Engineer: The target is a bacterial phosphohydrolase: MALSLDDIRQLFETYGSLSYSGEPVTQLEHALQSGALAQDEGVSDELISAAFLHDLGHLLNRQGETPTQRGVDDLHQYYALPFLRPVLPDSVLEPIRMHVDAKRYLCATDETYFGRLSQDSVRSLALQGGIFSDEQAREFADQPYAADAVKLRRWDDRAKVANQPTPGLDHFMDIVGRVMLRPQ

The starting minibinder is: MSFLEVHFAINKLVQDGEENPGDPEEDEFLEELYDSFILAPVLISAGEMSEEELEELAEEMRRIAAGYDPEIKEVVEDFVEFLRAFYKEYQ

Modelled complex:
Amino acid sequence: MALSLDDIRQLFETYGSLSYSGEPVTQLEHALQSGALAQDEGVSDELISAAFLHDLGHLLNRQGETPTQRGVDDLHQYYALPFLRPVLPDSVLEPIRMHVDAKRYLCATDETYFGRLSQDSVRSLALQGGIFSDEQAREFADQPYAADAVKLRRWDDRAKVANQPTPGLDHFMDIVGRVMLRPQ
Amino acid sequence: MSFLEVHFAINKLVQDGEENPGDPEEDEFLEELYDSFILAPVLISAGEMSEEELEELAEEMRRIAAGYDPEIKEVVEDFVEFLRAFYKEYQ
């Protein structure tokens, strides 16, 4: 019941042109920019893959292009995980699962972070449970992949630039293929 | 049937209803079917849906679909077959 590399490619080819959260980029462009920011920082192929794939759940959800404007939390960080868990390691999947909580964490721990959020990210923050308490922030930070999830969240926030040159879909699909647990 | 094959089949029915509005109860059902298909695997993999809850969902979807065209009934059967296989794999 796993998503293959061909399945992931087909999702991007079918739905990748949809608008990303009211931003000046498509879903595919956001994924490519996220992957490129990770790669430019020189992190592992696993974390590059996490950045590239982190919003794959949006491609599965028919909530439309701007669900937060309708007051809907689409839970996108979870929708793809059941089908990726058989084929990708925790070092890819845990940052993805945690990246929404990483926003709540950064709001609690970085005094300037909230003011830098897009309007869509502010709306979704409330739907997702709001800013972490001090105790919630400590619990988040104690998780094994918390630092990676925070890095991913910062790339996610930045991956919204119109007409930004990036490597293409094939480039990041090759990286994902290198980290898959079973050949596809 | 793979996840994507069932996903695309359900999504096509939902899109057809949006482009050619007909029975609003049917359209609402197809949207509920879609949402259940996306959410149920998350709940199963998290241990938050029992086999009994899965079968209740399956029986409800089949009961409603019995009143609709054969295409919808077939897709609901694919939905049920997929979720049962998925549940078994995650045990």

Analyst: All structures and binding effects discussed here are computed predictions, not measurements.

Engineer: What does I to L at binder position 38 do to affinity?

Analyst: Predicted affinity increases. On helix 2, isoleucine rests against target L60 and Y79. Leucine keeps both and also reaches N61, so branching farther from the backbone probably fits better. This design becomes the current lead.

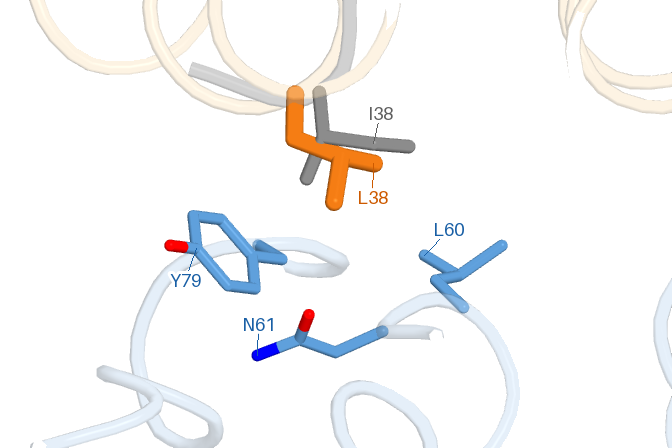
I to L at position 38, with the old side chain gray, the new one orange, and target L60, N61 and Y79 blue. Here and below, any dashes link polar atoms that lie close in one sampled model; only those that persist from model to model count as bonds in the text.

Engineer: How does a design with F to S at position 3, N to S at 11, E to D at 18 and L to K at 38 rank against the current lead?

Analyst: Far below it, with no reliable binding arrangement predicted. In the lead, binder F3 and L38 cover target L60, F83 and Y79, while N11 and E18 engage target R62. Losing hydrophobic cover may be costly, but no single mutation can be blamed.

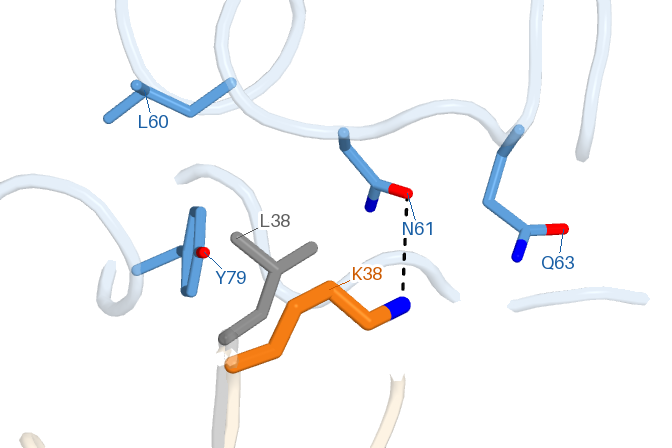
L to K at position 38, with target L60, N61, Q63 and Y79.

Engineer: With F to Y at position 82, does the binder hold on as well?

Analyst: No, it is predicted to hold less well. Either ring on helix 4 meets target M1 and F83, though binder Y34 loses contact with target N61. The added hydroxyl may be unwelcome between nonpolar neighbors.

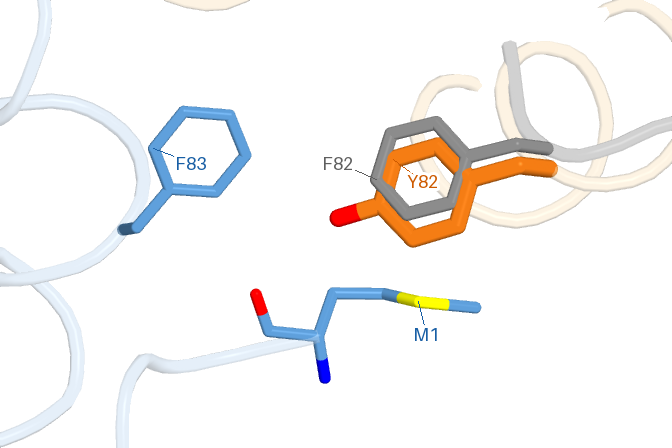
F to Y at position 82, with target M1 and F83.

Engineer: Which way does binding move with H to Y at position 7, F to K at 8, L to I at 38 and P to D at 70?

Analyst: Sharply downward, in the prediction. Binder Y7 reaches target L11 and the L59 backbone, but K8 trades aromatic contact with target Q10 and Y15 for a hydrogen bond to Q10. Binder I38 retains only target Y79, and position 70 stays off the interface. Restoring isoleucine probably contributes, given the first design.

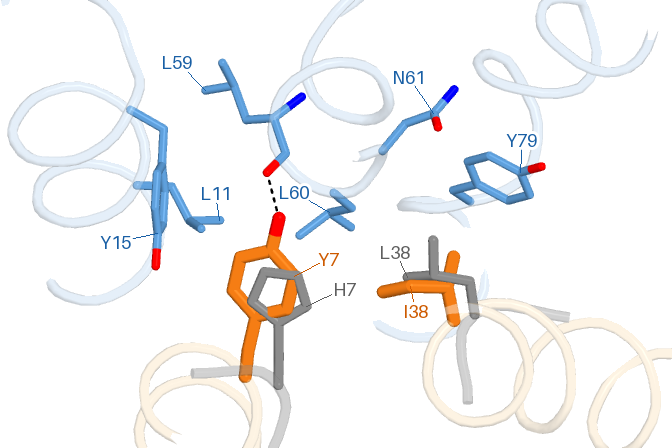
H to Y at position 7 and L to I at 38, with target L11, Y15, L59, L60, N61 and Y79.

Engineer: Imagine changing only N to S at position 11. How would affinity compare?

Analyst: Expected affinity is roughly unchanged. On helix 1, asparagine hydrogen-bonds to target Y15 and R62, whereas the shorter serine only grazes Y15, suggesting those bonds add little. The current lead stays.

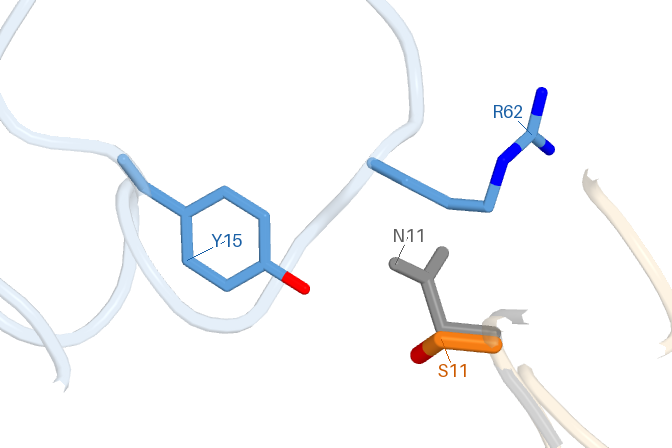
N to S at position 11, with target Y15 and R62.

Engineer: Evaluate F to M at position 8, N to E at 11, V to W at 14 and L to M at 38.

Analyst: Predicted affinity decreases greatly. Binder M8 loses target Y15, and M38 loses target N61. Binder W14 reaches target Q63, and E11 forms a salt bridge to target R62 while E18 loses its own. The new contacts apparently fail to repay the losses, though the four effects cannot be separated.

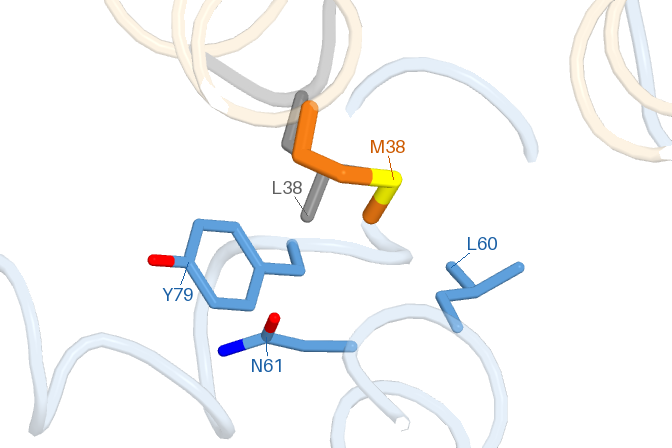
L to M at position 38, with target L60, N61 and Y79.

Engineer: Where does a design with F to L at position 8, E to V at 28, L to Q at 38 and A to D at 85 rank?

Analyst: Far below the current lead in predicted binding, with a complex too uncertain to interpret. Binder E28 and A85 have little or no target contact in the lead. That puts suspicion on removing the F8 ring and placing polar glutamine beside target L60 and Y79.

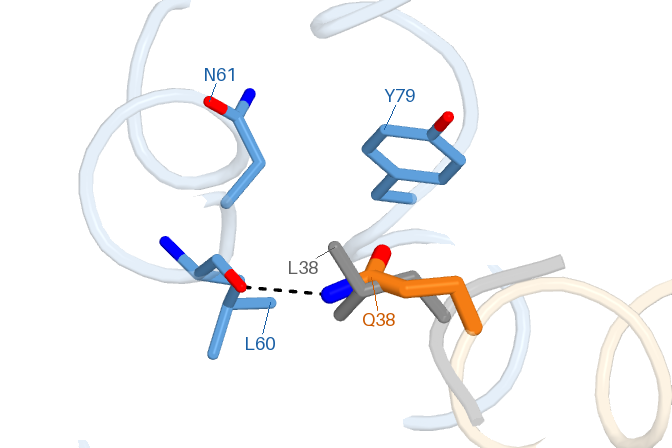
L to Q at position 38, with target L60, N61 and Y79.

Engineer: Does the binder keep its grip with L to F at position 4, H to I at 7, P to Y at 41 and F to I at 82?

Analyst: No, its predicted grip is much weaker. In the lead, binder L4 lies against target L3, D7 and L11, and P41 against target P82 and F83. Large rings might crowd both sites, but the other mutations also alter interface residues, and no dependable structure emerges to settle it.

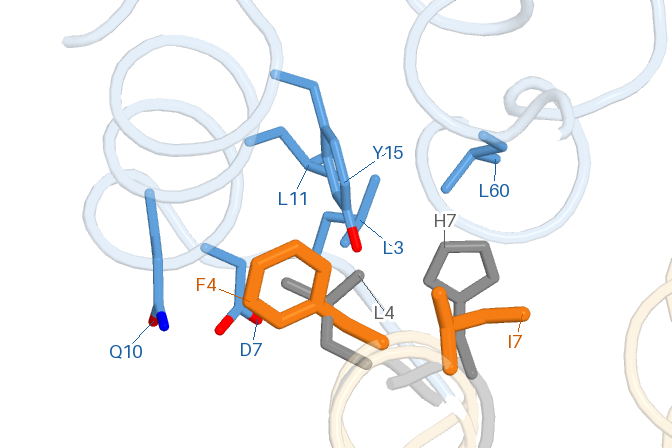
L to F at position 4 and H to I at 7, with target L3, D7, Q10, L11, Y15 and L60.

Engineer: Which direction does binding take with H to F at position 7?

Analyst: Computed binding stays about flat. Phenylalanine keeps target L60 and replaces histidine's hydrogen bond to target Y15 with nonpolar contact. Binder N11 also loses its bond to Y15, so a ring filling the space may be enough. The current lead keeps histidine.

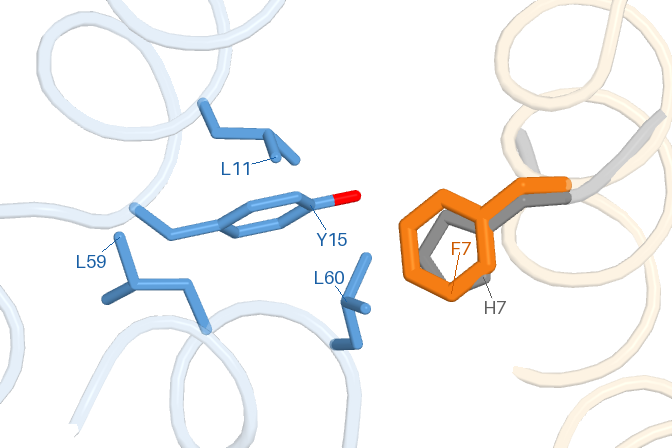
H to F at position 7, with target L11, Y15, L59 and L60.

Engineer: Suppose the only difference is Y to F at position 34. How does affinity compare?

Analyst: It is predicted to be higher. This helix 2 ring still lies against target N61 and R62, but gives up hydrogen bonds to the L60 and R62 backbone. Binder H7 also loses its bond to target Y15. These contacts don't explain the gain; perhaps stripping water from the hydroxyl costs more than its bonds return. This becomes the current lead.

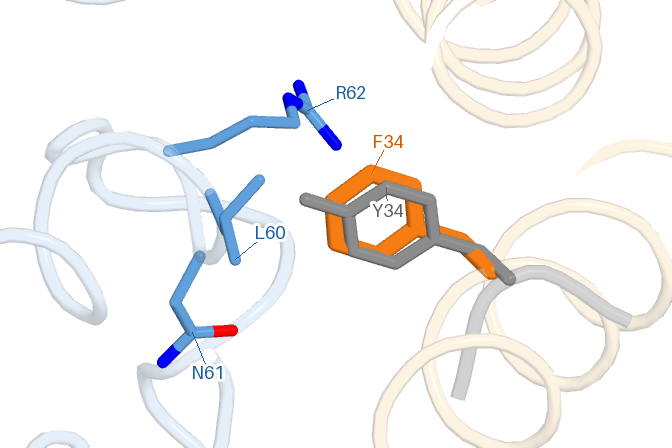
Y to F at position 34, with target L60, N61 and R62.

Engineer: What is the effect of V to E at position 14?

Analyst: Modelled affinity decreases. Valine, on helix 1, only brushes target loop residue R62. Glutamate forms a salt bridge with it, but binder E18 loses its bridge. The two acids, a helical turn apart, may compete for one arginine and repel each other.

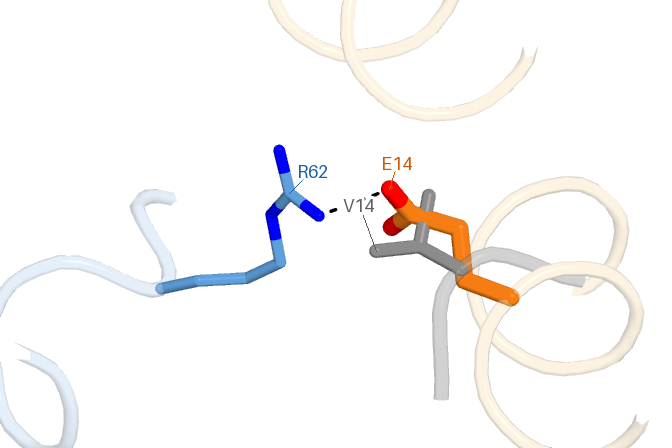
V to E at position 14, with target R62.

Engineer: How should I rank N to A at position 11, A to Q at 46, V to A at 76 and Y to Q at 90, taken together?

Analyst: Above the current lead in predicted binding, so all four carry forward. Binder A11 gives up hydrogen bonds to target Y15 and R62, Q46 skims target Y78, and Q90 loses a faint contact with target R85. Position 76 has no lasting target contact either way. Nothing here explains the gain or singles out one mutation.

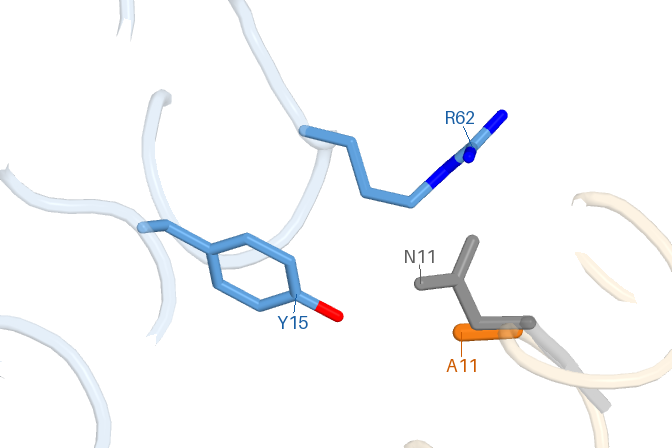
N to A at position 11, with target Y15 and R62.

Engineer: Does the binder hold on as well with L to K at position 4?

Analyst: No, it is expected to hold far less well. Lysine gains a salt bridge to target D7 and a hydrogen bond to Q10, but abandons target L3 and L11. Covering those leucines appears to be worth much more than polar bonds that must compete with water.

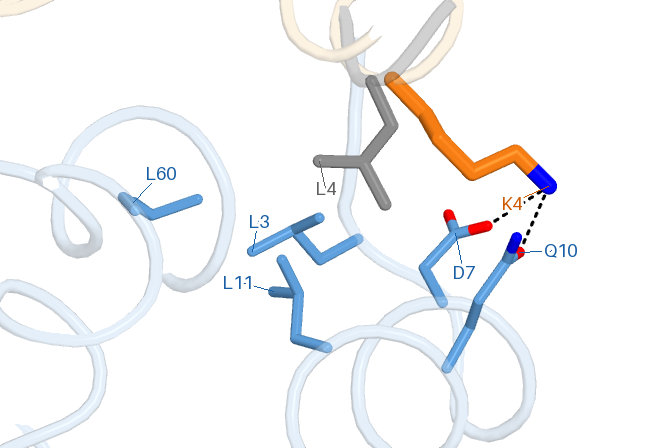
L to K at position 4, with target L3, D7, Q10, L11 and L60.

Engineer: Where does binding go with F to L at position 3?

Analyst: Essentially nowhere, by the prediction. Near the start of helix 1, leucine keeps target F83 and exchanges target L60 for target L3. One hydrophobic contact seems to substitute for another. The current lead stays.

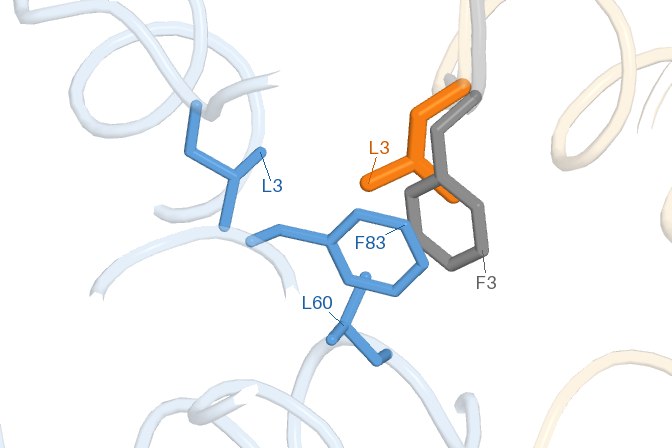
F to L at position 3, with target L3, L60 and F83.

Engineer: Picture the current lead with just F to H at position 8. How would affinity compare?

Analyst: Predicted affinity is comparable. Phenylalanine touches target Q10, L11 and Y15. Histidine keeps only Y15 but adds a hydrogen bond to it, which may compensate. The mutation is not kept.

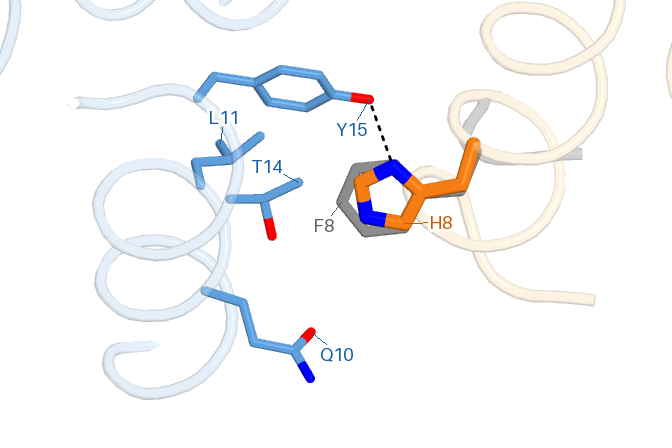
F to H at position 8, with target Q10, L11, T14 and Y15.

Engineer: Which design is best overall?

Analyst: The one combining I to L at position 38, Y to F at 34, N to A at 11, A to Q at 46, V to A at 76 and Y to Q at 90. It is predicted to bind far better than the start, with a confidently modelled interface.

Its sequence is: MSFLEVHFAIAKLVQDGEENPGDPEEDEFLEELFDSFLLAPVLISQGEMSEEELEELAEEMRRIAAGYDPEIKEVAEDFVEFLRAFYKEQQ

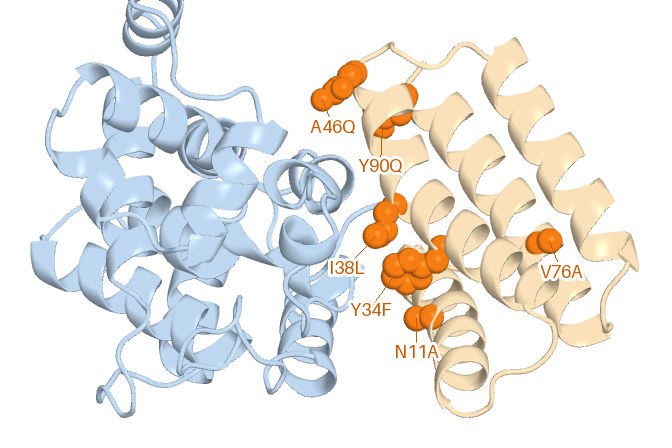
The final complex, with the target pale blue, the binder pale orange and side chains that differ from the start as orange spheres.

Engineer: What does this target want from a binder?

Analyst: The predictions favor well-fitted hydrophobic contact: leucine at binder position 4 against target L3 and L11, leucine at 38 against target L60, N61 and Y79, and phenylalanine over tyrosine at 34 and 82. Position 3 accepts phenylalanine or leucine, 7 and 8 each accept histidine or phenylalanine, and 11 can be small. Binder P41, V42 and F86 cover the area around target P82, and E18 pairs with target R62, though none is varied alone.

The predictions argue against lysine at 4, a competing acid at 14 and, less certainly, polar residues at 38. An extra hydrogen bond or salt bridge is no promise of improvement here, especially when it costs hydrophobic contact.